# Side-chain replacements in a nanobody against a Saccharothrix helix-turn-helix protein

The target, a helix-turn-helix protein from Saccharothrix: MPRTTTRTNGVAIRTIRVLSGLSVRDVVARLDDLGVSAHPDHIRNLETGARKGSREELVAALATVLDVPFETIASIR

The starting nanobody: EVQLVESGGGLVQAGGSLRLSCAASGFTLTNSLIYWYRQAPGKEREWVAAIDVFGDTDYADSVKGRFTISRDNSKNTVYLQMNSLKPEDTAVYYCNVLRFLGPRRRRFYWGQGTQVTVSS

Modelled complex:
Amino acid sequence: MPRTTTRTNGVAIRTIRVLSGLSVRDVVARLDDLGVSAHPDHIRNLETGARKGSREELVAALATVLDVPFETIASIR
Amino acid sequence: EVQLVESGGGLVQAGGSLRLSCAASGFTLTNSLIYWYRQAPGKEREWVAAIDVFGDTDYADSVKGRFTISRDNSKNTVYLQMNSLKPEDTAVYYCNVLRFLGPRRRRFYWGQGTQVTVSS
């Protein structure tokens, strides 16, 4: 199966981050601790919907950083 | 004690409309991220619509322009207005609430589901 883009719910990502007290830079740093590299603009673009998804590895790590189930921030459709 | 109750499902002809309700009791929906999910027989549950604490909304591509999520804080209730219904929208629809109790404290609540059947 080719590497696929996992569609994300940007509204959910942003809300969970903000209410968790995390800056975008905090999220990037925690992703880096998990071995996943992402530019802060990538995260911002997911939140606004300018980017509609990302590779599954990054989305799974993001769910871990945000401490929510994968399906809370990701849509398969 | 804490309860989410969906209602408003039923049988409707293609092209018709339904309005689903999700009434919360035992807590207020303030500071909650609220979803509607749906699950058709033999398929995985999928996200349909979300509304955040600021009132910003997002939708799955398959329902965008046809479905509208909203909340009425005075009634502690979230709604899903479903217009232009298609047979493919047939599913059990679930209300899911992610309640923020603090930066590191969240609780998830699920309703029992309400059946929506769209006949051609």

The site centres on the target helix running from Val11 to Ser20, flanked by Arg7 and Asn9 and by a second patch from Leu66 to Thr72. The nanobody meets the helix with all three CDRs and the second patch mainly with CDR3 and Tyr35, while framework residues reach the edges. Numbering is sequential along each chain, not an antibody scheme.

All structures and changes in binding here are computed, not measured. Each mutant is built on the best design so far, the incumbent, and compared with it.

## Thr30Ser+Asp58Asn

In the Thr30Ser+Asp58Asn mutant, predicted recognition of the target is about equal to the incumbent's. Neither side chain at CDR1 position 30 makes steady contact. In CDR2, Asn58 keeps the aspartate's packing on target Val11 and adds a hydrogen bond to target Asn9, with no evident net gain. The starting design remains the incumbent.

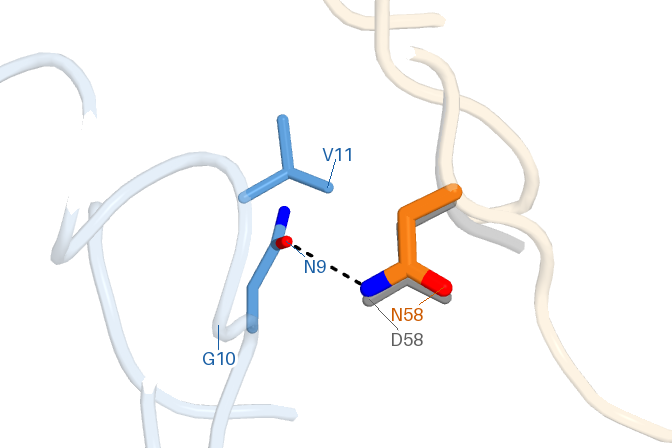
Asp58Asn beside target Asn9, Gly10 and Val11, with the old side chain gray, the new one orange and target residues blue. In every panel, a dashed line is a polar contact in that particular model; only those that persist from model to model count as bonds in the text.

## Phe100Tyr

The predicted consequence of Phe100Tyr is weakened binding. Phe100, in CDR3, lies against target Ile16 and Leu19, whereas the mutant cannot be placed reliably. The added hydroxyl may be a poor match for this aliphatic surface, and Phe100 stays.

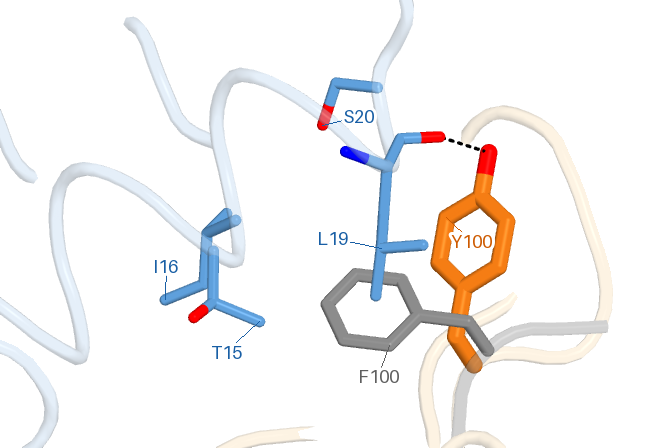
Phe100Tyr with target Thr15, Ile16, Leu19 and Ser20.

## Ala50Gln

Should the binder carry Ala50Gln, its affinity is expected to fall. Ala50, in CDR2, only grazes target Asn9, and with glutamine no dependable complex emerges. A long polar side chain may be hard to accommodate here without hydrogen-bond partners. The replacement is dropped.

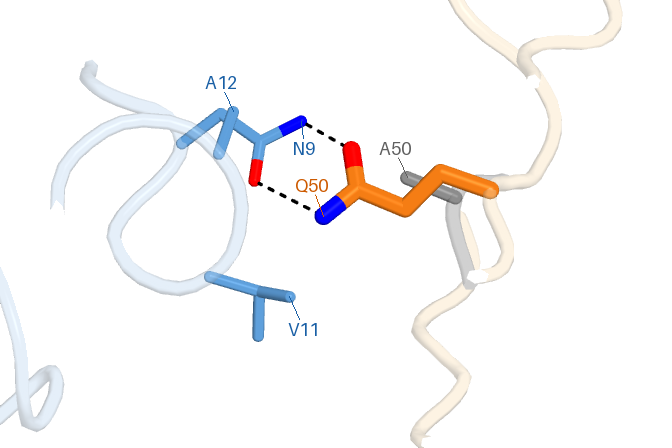
Ala50Gln with target Asn9, Val11 and Ala12.

## Phe100Tyr+Gly102Ile

With Phe100Tyr+Gly102Ile, modelled recognition is poorer than the incumbent's. Gly102 of CDR3 brushes target Leu19, near Phe100's contacts, but the mutant's binding mode is uncertain. Tyr100 is already unfavorable alone, so we learn only that Ile102 does not rescue it. Neither is kept.

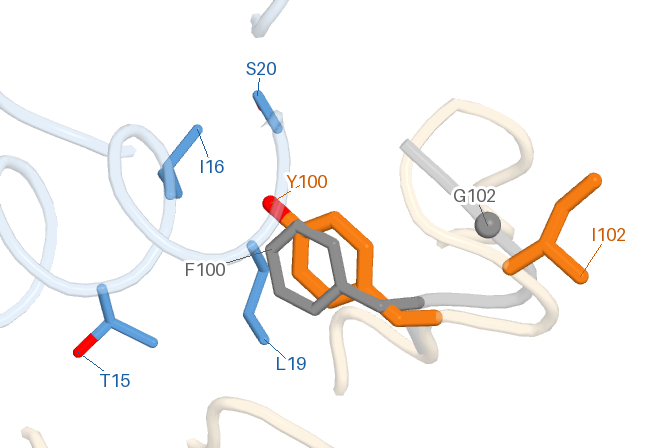
Phe100Tyr+Gly102Ile with target Thr15, Ile16, Leu19 and Ser20.

## Pro103Leu+Phe108Asp

For Pro103Leu+Phe108Asp, the computed result is weaker binding. In the incumbent's CDR3, Pro103 skims target Leu19 and Ser20, and Phe108 covers target Val68 and Pro69. The mutant finds no convincing placement. Either a charge facing that nonpolar patch or a loop loosened by losing proline could be responsible, and both replacements are discarded.

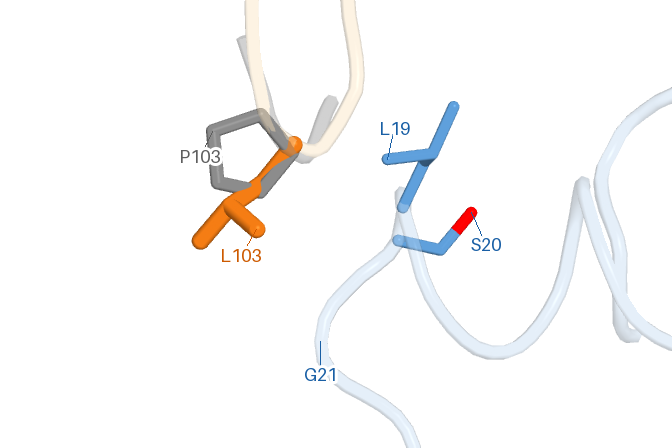
Pro103Leu with target Leu19, Ser20 and Gly21.

## Phe100Ile

If the binder carries Phe100Ile, its predicted affinity holds roughly steady. Isoleucine packs on target Ile16 and Leu19 as phenylalanine does, and binder Arg106 gains a hydrogen bond to the backbone of target Asp67. Taken with the tyrosine result, this suggests that position 100 needs nonpolar character more than a ring. The incumbent stands.

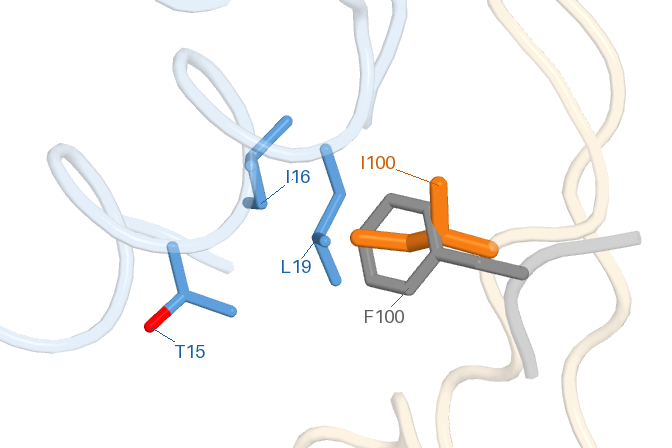
Phe100Ile with target Thr15, Ile16 and Leu19.

## Tyr35Leu+Asp52Asn

In the Tyr35Leu+Asp52Asn mutant, predicted recognition improves on the incumbent's. Tyr35, in CDR1, packs on target Thr72 and hydrogen-bonds to its backbone, while leucine only grazes Thr72 and Asn9. In CDR2, Asn52 retains the packing on target Val11 and Thr15 and the hydrogen bond to Thr15, but gives up the salt bridge to Arg14. Binder Trp47 also leaves target Ser75.

These losses do not explain the gain. A neutral amide may be cheaper to bury than a carboxylate, but the two replacements cannot be separated. Both pass into the new incumbent.

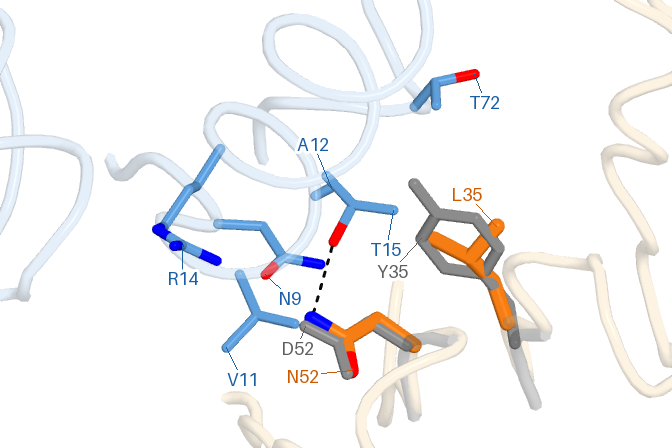
Tyr35Leu+Asp52Asn with target Asn9, Val11, Ala12, Arg14, Thr15 and Thr72.

## Leu33Tyr+Phe108Trp

The modelled consequence of Leu33Tyr+Phe108Trp is greatly weakened binding. Leu33, in CDR1, fits against target Ala12 and Ile16, and Phe108 against target Val68 and Pro69. With both enlarged, no reliable complex forms in the model. Crowding at either site is plausible, and the pair is dropped.

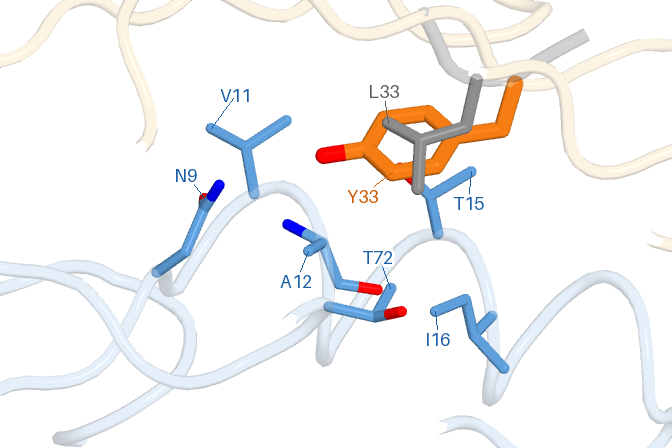
Leu33Tyr with target Asn9, Val11, Ala12, Thr15, Ile16 and Thr72.

## Leu33Ile+Asn52His

Should the binder carry Leu33Ile+Asn52His, its affinity is predicted to fall sharply. Both positions face the target helix, and the mutant's placement there is unresolved. Isoleucine branches closer to the backbone than leucine, and histidine may not reproduce the amide's hydrogen bond to target Thr15. Either could disturb the fit, and neither is retained.

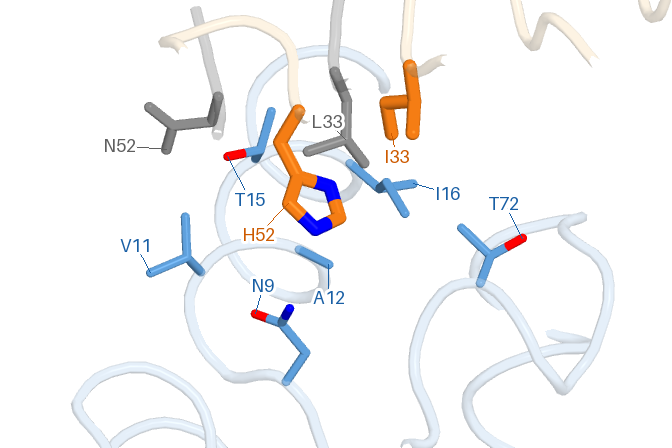
Leu33Ile+Asn52His with target Asn9, Val11, Ala12, Thr15, Ile16 and Thr72.

## Leu33Phe

With Leu33Phe, computed recognition is poorer than the incumbent's. The ring still touches target Ala12 but trades Ile16 for Thr15. Since the side chain remains hydrophobic, the likely problem is shape: leucine reaches a nonpolar partner that phenylalanine misses. Leu33 stays.

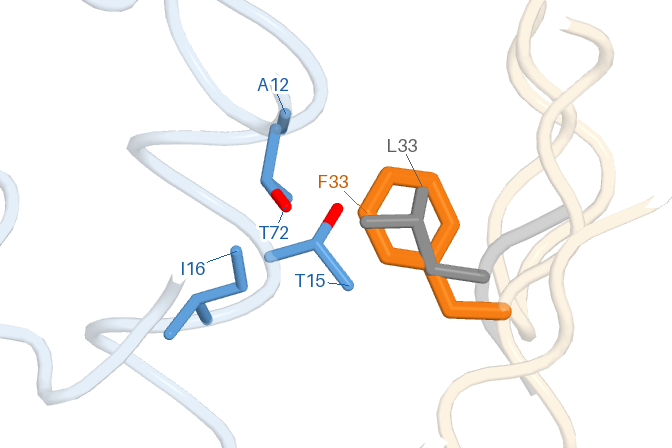
Leu33Phe with target Ala12, Thr15, Ile16 and Thr72.

## Val53Tyr

The predicted effect of Val53Tyr is essentially preserved binding. In the incumbent, this CDR2 valine packs on target Leu19. Tyrosine adds target Thr15, and binder Arg104 no longer lies near the like charge of target Arg30. Neither apparent benefit registers, so the position seems merely to tolerate a ring. Val53 remains.

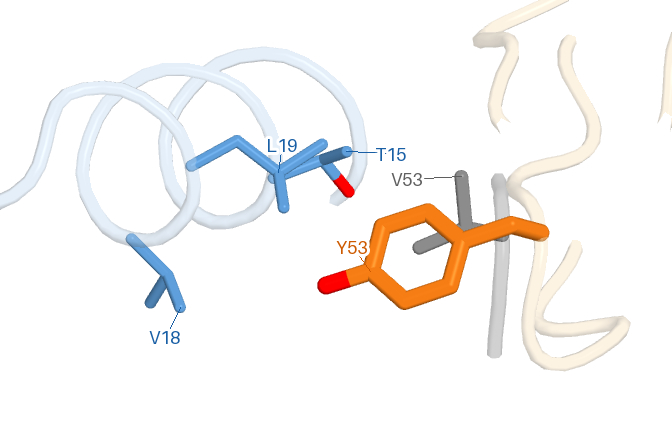
Val53Tyr with target Thr15, Val18 and Leu19.

## Arg106His

If the binder carries Arg106His, its affinity is expected to drop. Arg106, in CDR3, hydrogen-bonds to target Ser20 and the backbone of target Leu66. Histidine keeps only the Ser20 bond, probably for lack of reach. New packing of binder Trp47 on target Ser75 and binder Phe108 on target Thr72 does not compensate, and arginine stays.

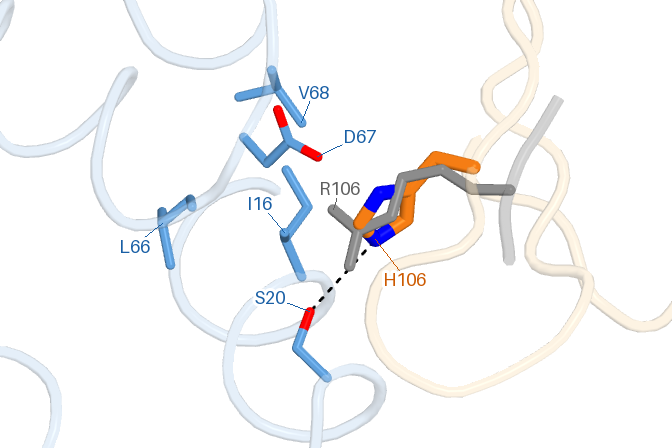
Arg106His with target Ile16, Ser20, Leu66, Asp67 and Val68.

## Phe54Trp

In the Phe54Trp mutant, modelled recognition is better than the incumbent's. Phe54, in CDR2, makes only glancing contact with target Arg14 and Val18, whereas tryptophan lies across Thr15, Val18 and Leu19. The broader indole probably buries nonpolar helix surface that the phenyl ring leaves exposed. This mutant becomes the incumbent.

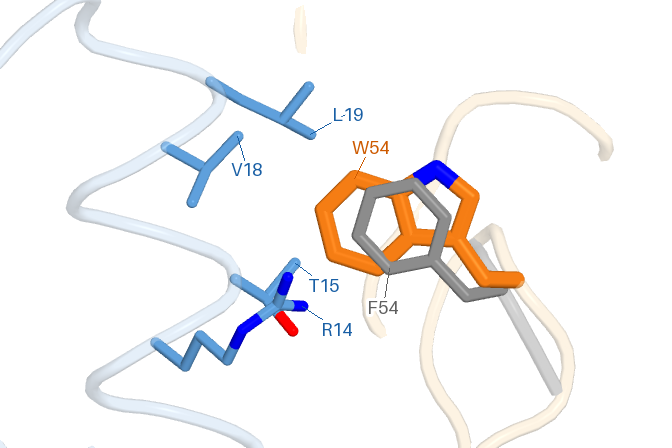
Phe54Trp with target Arg14, Thr15, Val18 and Leu19.

## Leu33Asp+Asp58Tyr

For Leu33Asp+Asp58Tyr, the predicted consequence is much weaker binding. No trustworthy arrangement emerges to replace Leu33's packing on target Ala12 and Ile16 or Asp58's on target Val11. A carboxylate against that hydrocarbon surface should be costly, though the bulk of Tyr58 may contribute. The incumbent is unchanged.

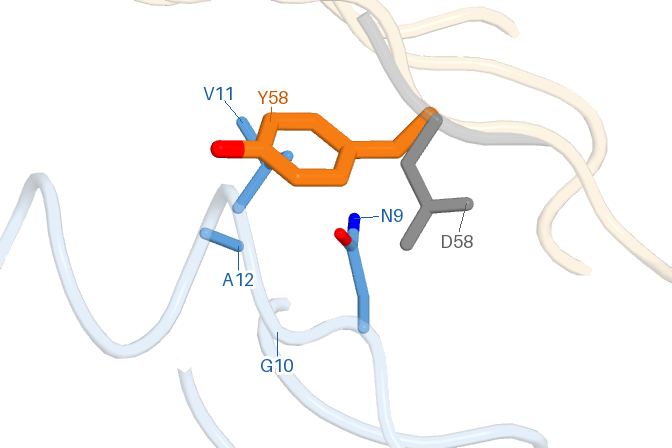
Asp58Tyr, with the mutant laid onto the earlier design's pose, beside target Asn9, Gly10, Val11 and Ala12.

## Leu33Phe alongside Trp54

Should the binder carry Leu33Phe now that Trp54 is present, its computed affinity falls steeply. The ring again misses target Ile16, this time settling on Val11 and Ala12. Binder Asp56 also loses target Val11, and binder Phe100 loses target Thr15, suggesting that the misfit spreads to other loops. Leucine is kept.

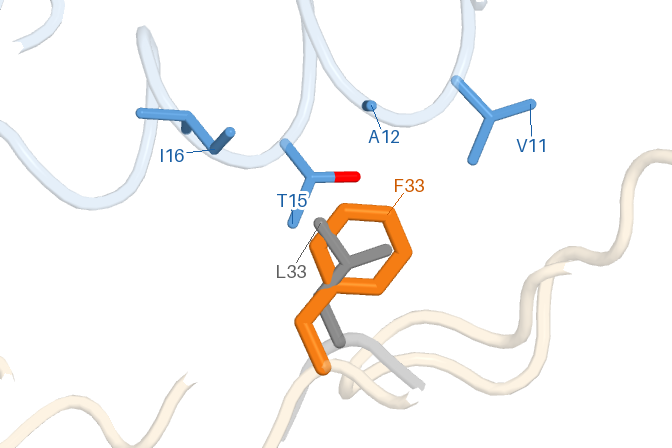
Leu33Phe with target Val11, Ala12, Thr15 and Ile16.

## Leu33Gly+Gly102Ser

With Leu33Gly+Gly102Ser, predicted recognition is far poorer than the incumbent's, and the model cannot settle on a binding mode. Glycine removes the side chain that covers target Ala12 and Ile16, while serine may restrict CDR3 near target Leu19. Lost packing is a likely cause, although it is not isolated. Neither replacement goes forward.

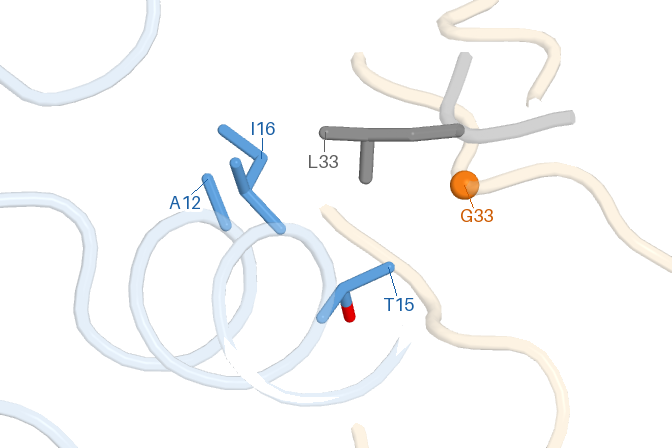
Leu33Gly with target Ala12, Thr15 and Ile16.

## Asp56Phe+Asp58His

The computed consequence of Asp56Phe+Asp58His is severely weakened binding. Both CDR2 aspartates pack on target Val11, as do their replacements, and His58 also reaches target Asn9. The contacts therefore do not account for the drop. Removing negative charge near target Arg14 might matter, as might the added bulk. The aspartates stay.

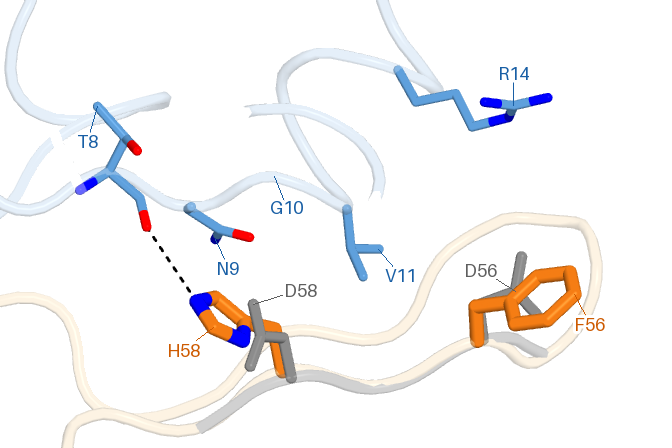
Asp56Phe+Asp58His with target Thr8, Asn9, Gly10, Val11 and Arg14.

## Ala50Ile

If the binder carries Ala50Ile, its affinity is predicted to rise. Where alanine hardly reaches target Asn9, isoleucine packs on Asn9, Val11 and Ala12. Binder Leu33 gains target Thr15, while binder Asp56 and Asp58 release target Val11 and binder Tyr37 stops packing on target Glu71. Given the glutamine result, this space seems to reward filling with a nonpolar side chain. Ile50 joins the incumbent.

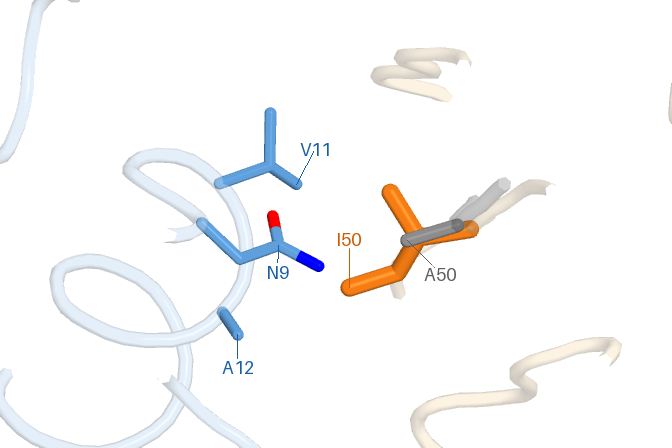
Ala50Ile with target Asn9, Val11 and Ala12.

## Arg106Tyr+Phe108Tyr

In the Arg106Tyr+Phe108Tyr mutant, modelled recognition is poorer than the incumbent's. Tyr106 packs on target Asp67 and Val68 but lacks arginine's hydrogen bonds to Ser20 and Leu66, and Tyr108 holds target Pro69 but loses Val68. The missing Leu66 bond echoes the histidine mutant, though either replacement could carry the cost. Both are dropped.

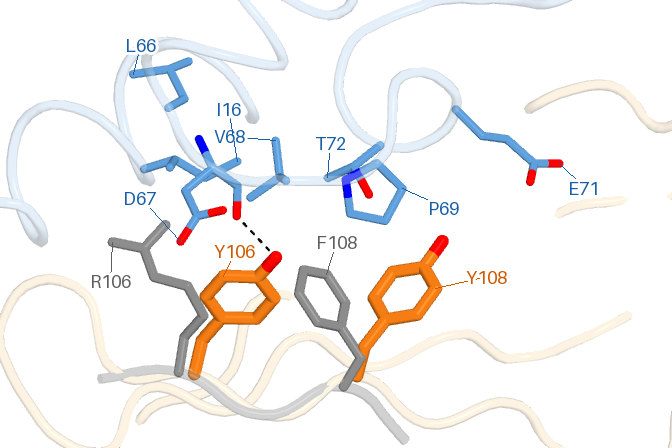
Arg106Tyr+Phe108Tyr with target Ile16, Leu66, Asp67, Val68, Pro69, Glu71 and Thr72.

## The final design

The best design carries Tyr35Leu+Ala50Ile+Asp52Asn+Phe54Trp. It is predicted to bind far better than the starting nanobody, with a confidently modelled interface.

Its sequence: EVQLVESGGGLVQAGGSLRLSCAASGFTLTNSLILWYRQAPGKEREWVAIINVWGDTDYADSVKGRFTISRDNSKNTVYLQMNSLKPEDTAVYYCNVLRFLGPRRRRFYWGQGTQVTVSS

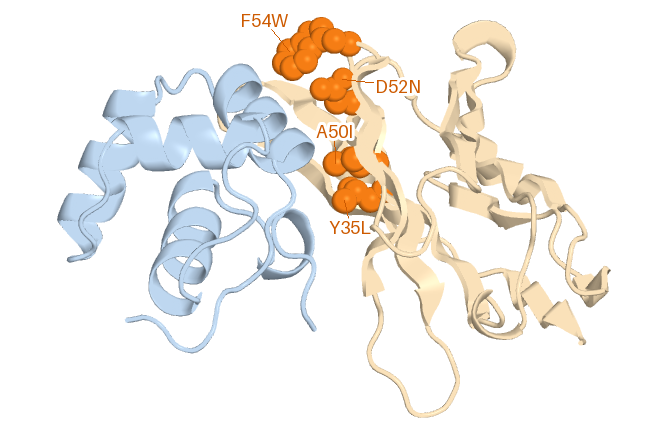
The whole final complex, with the target pale blue, the binder pale orange and the side chains that differ from the start as orange spheres.

## What this target wants from a binder

The predictions favor close-fitting nonpolar cover along the target helix. That means a branched aliphatic side chain at binder position 50 against target Asn9, Val11 and Ala12, a broad aromatic at 54 over Thr15, Val18 and Leu19, and leucine at 33 against Ala12 and Ile16. Binder Leu98 also covers target Ile16. Position 100 accepts phenylalanine or isoleucine, and 53 valine or tyrosine. Asn52, hydrogen-bonded to target Thr15, is favored together with Leu35.

At the second patch, the models favor binder Arg106, linking target Ser20 to the Leu66 backbone, and retain binder Phe108 on target Val68 and Pro69. The framework adds salt bridges from binder Arg45 to target Glu71 and from binder Asp61 to target Arg7, though these are never varied.

The predictions argue against phenylalanine at binder position 33, glutamine at 50, tyrosine at 100, histidine at 106, and replacing Asp56 and Asp58 together with rings. Every other mutant altering Leu33 or Phe108 also fares worse, always with a second replacement present, so both are best left as they are.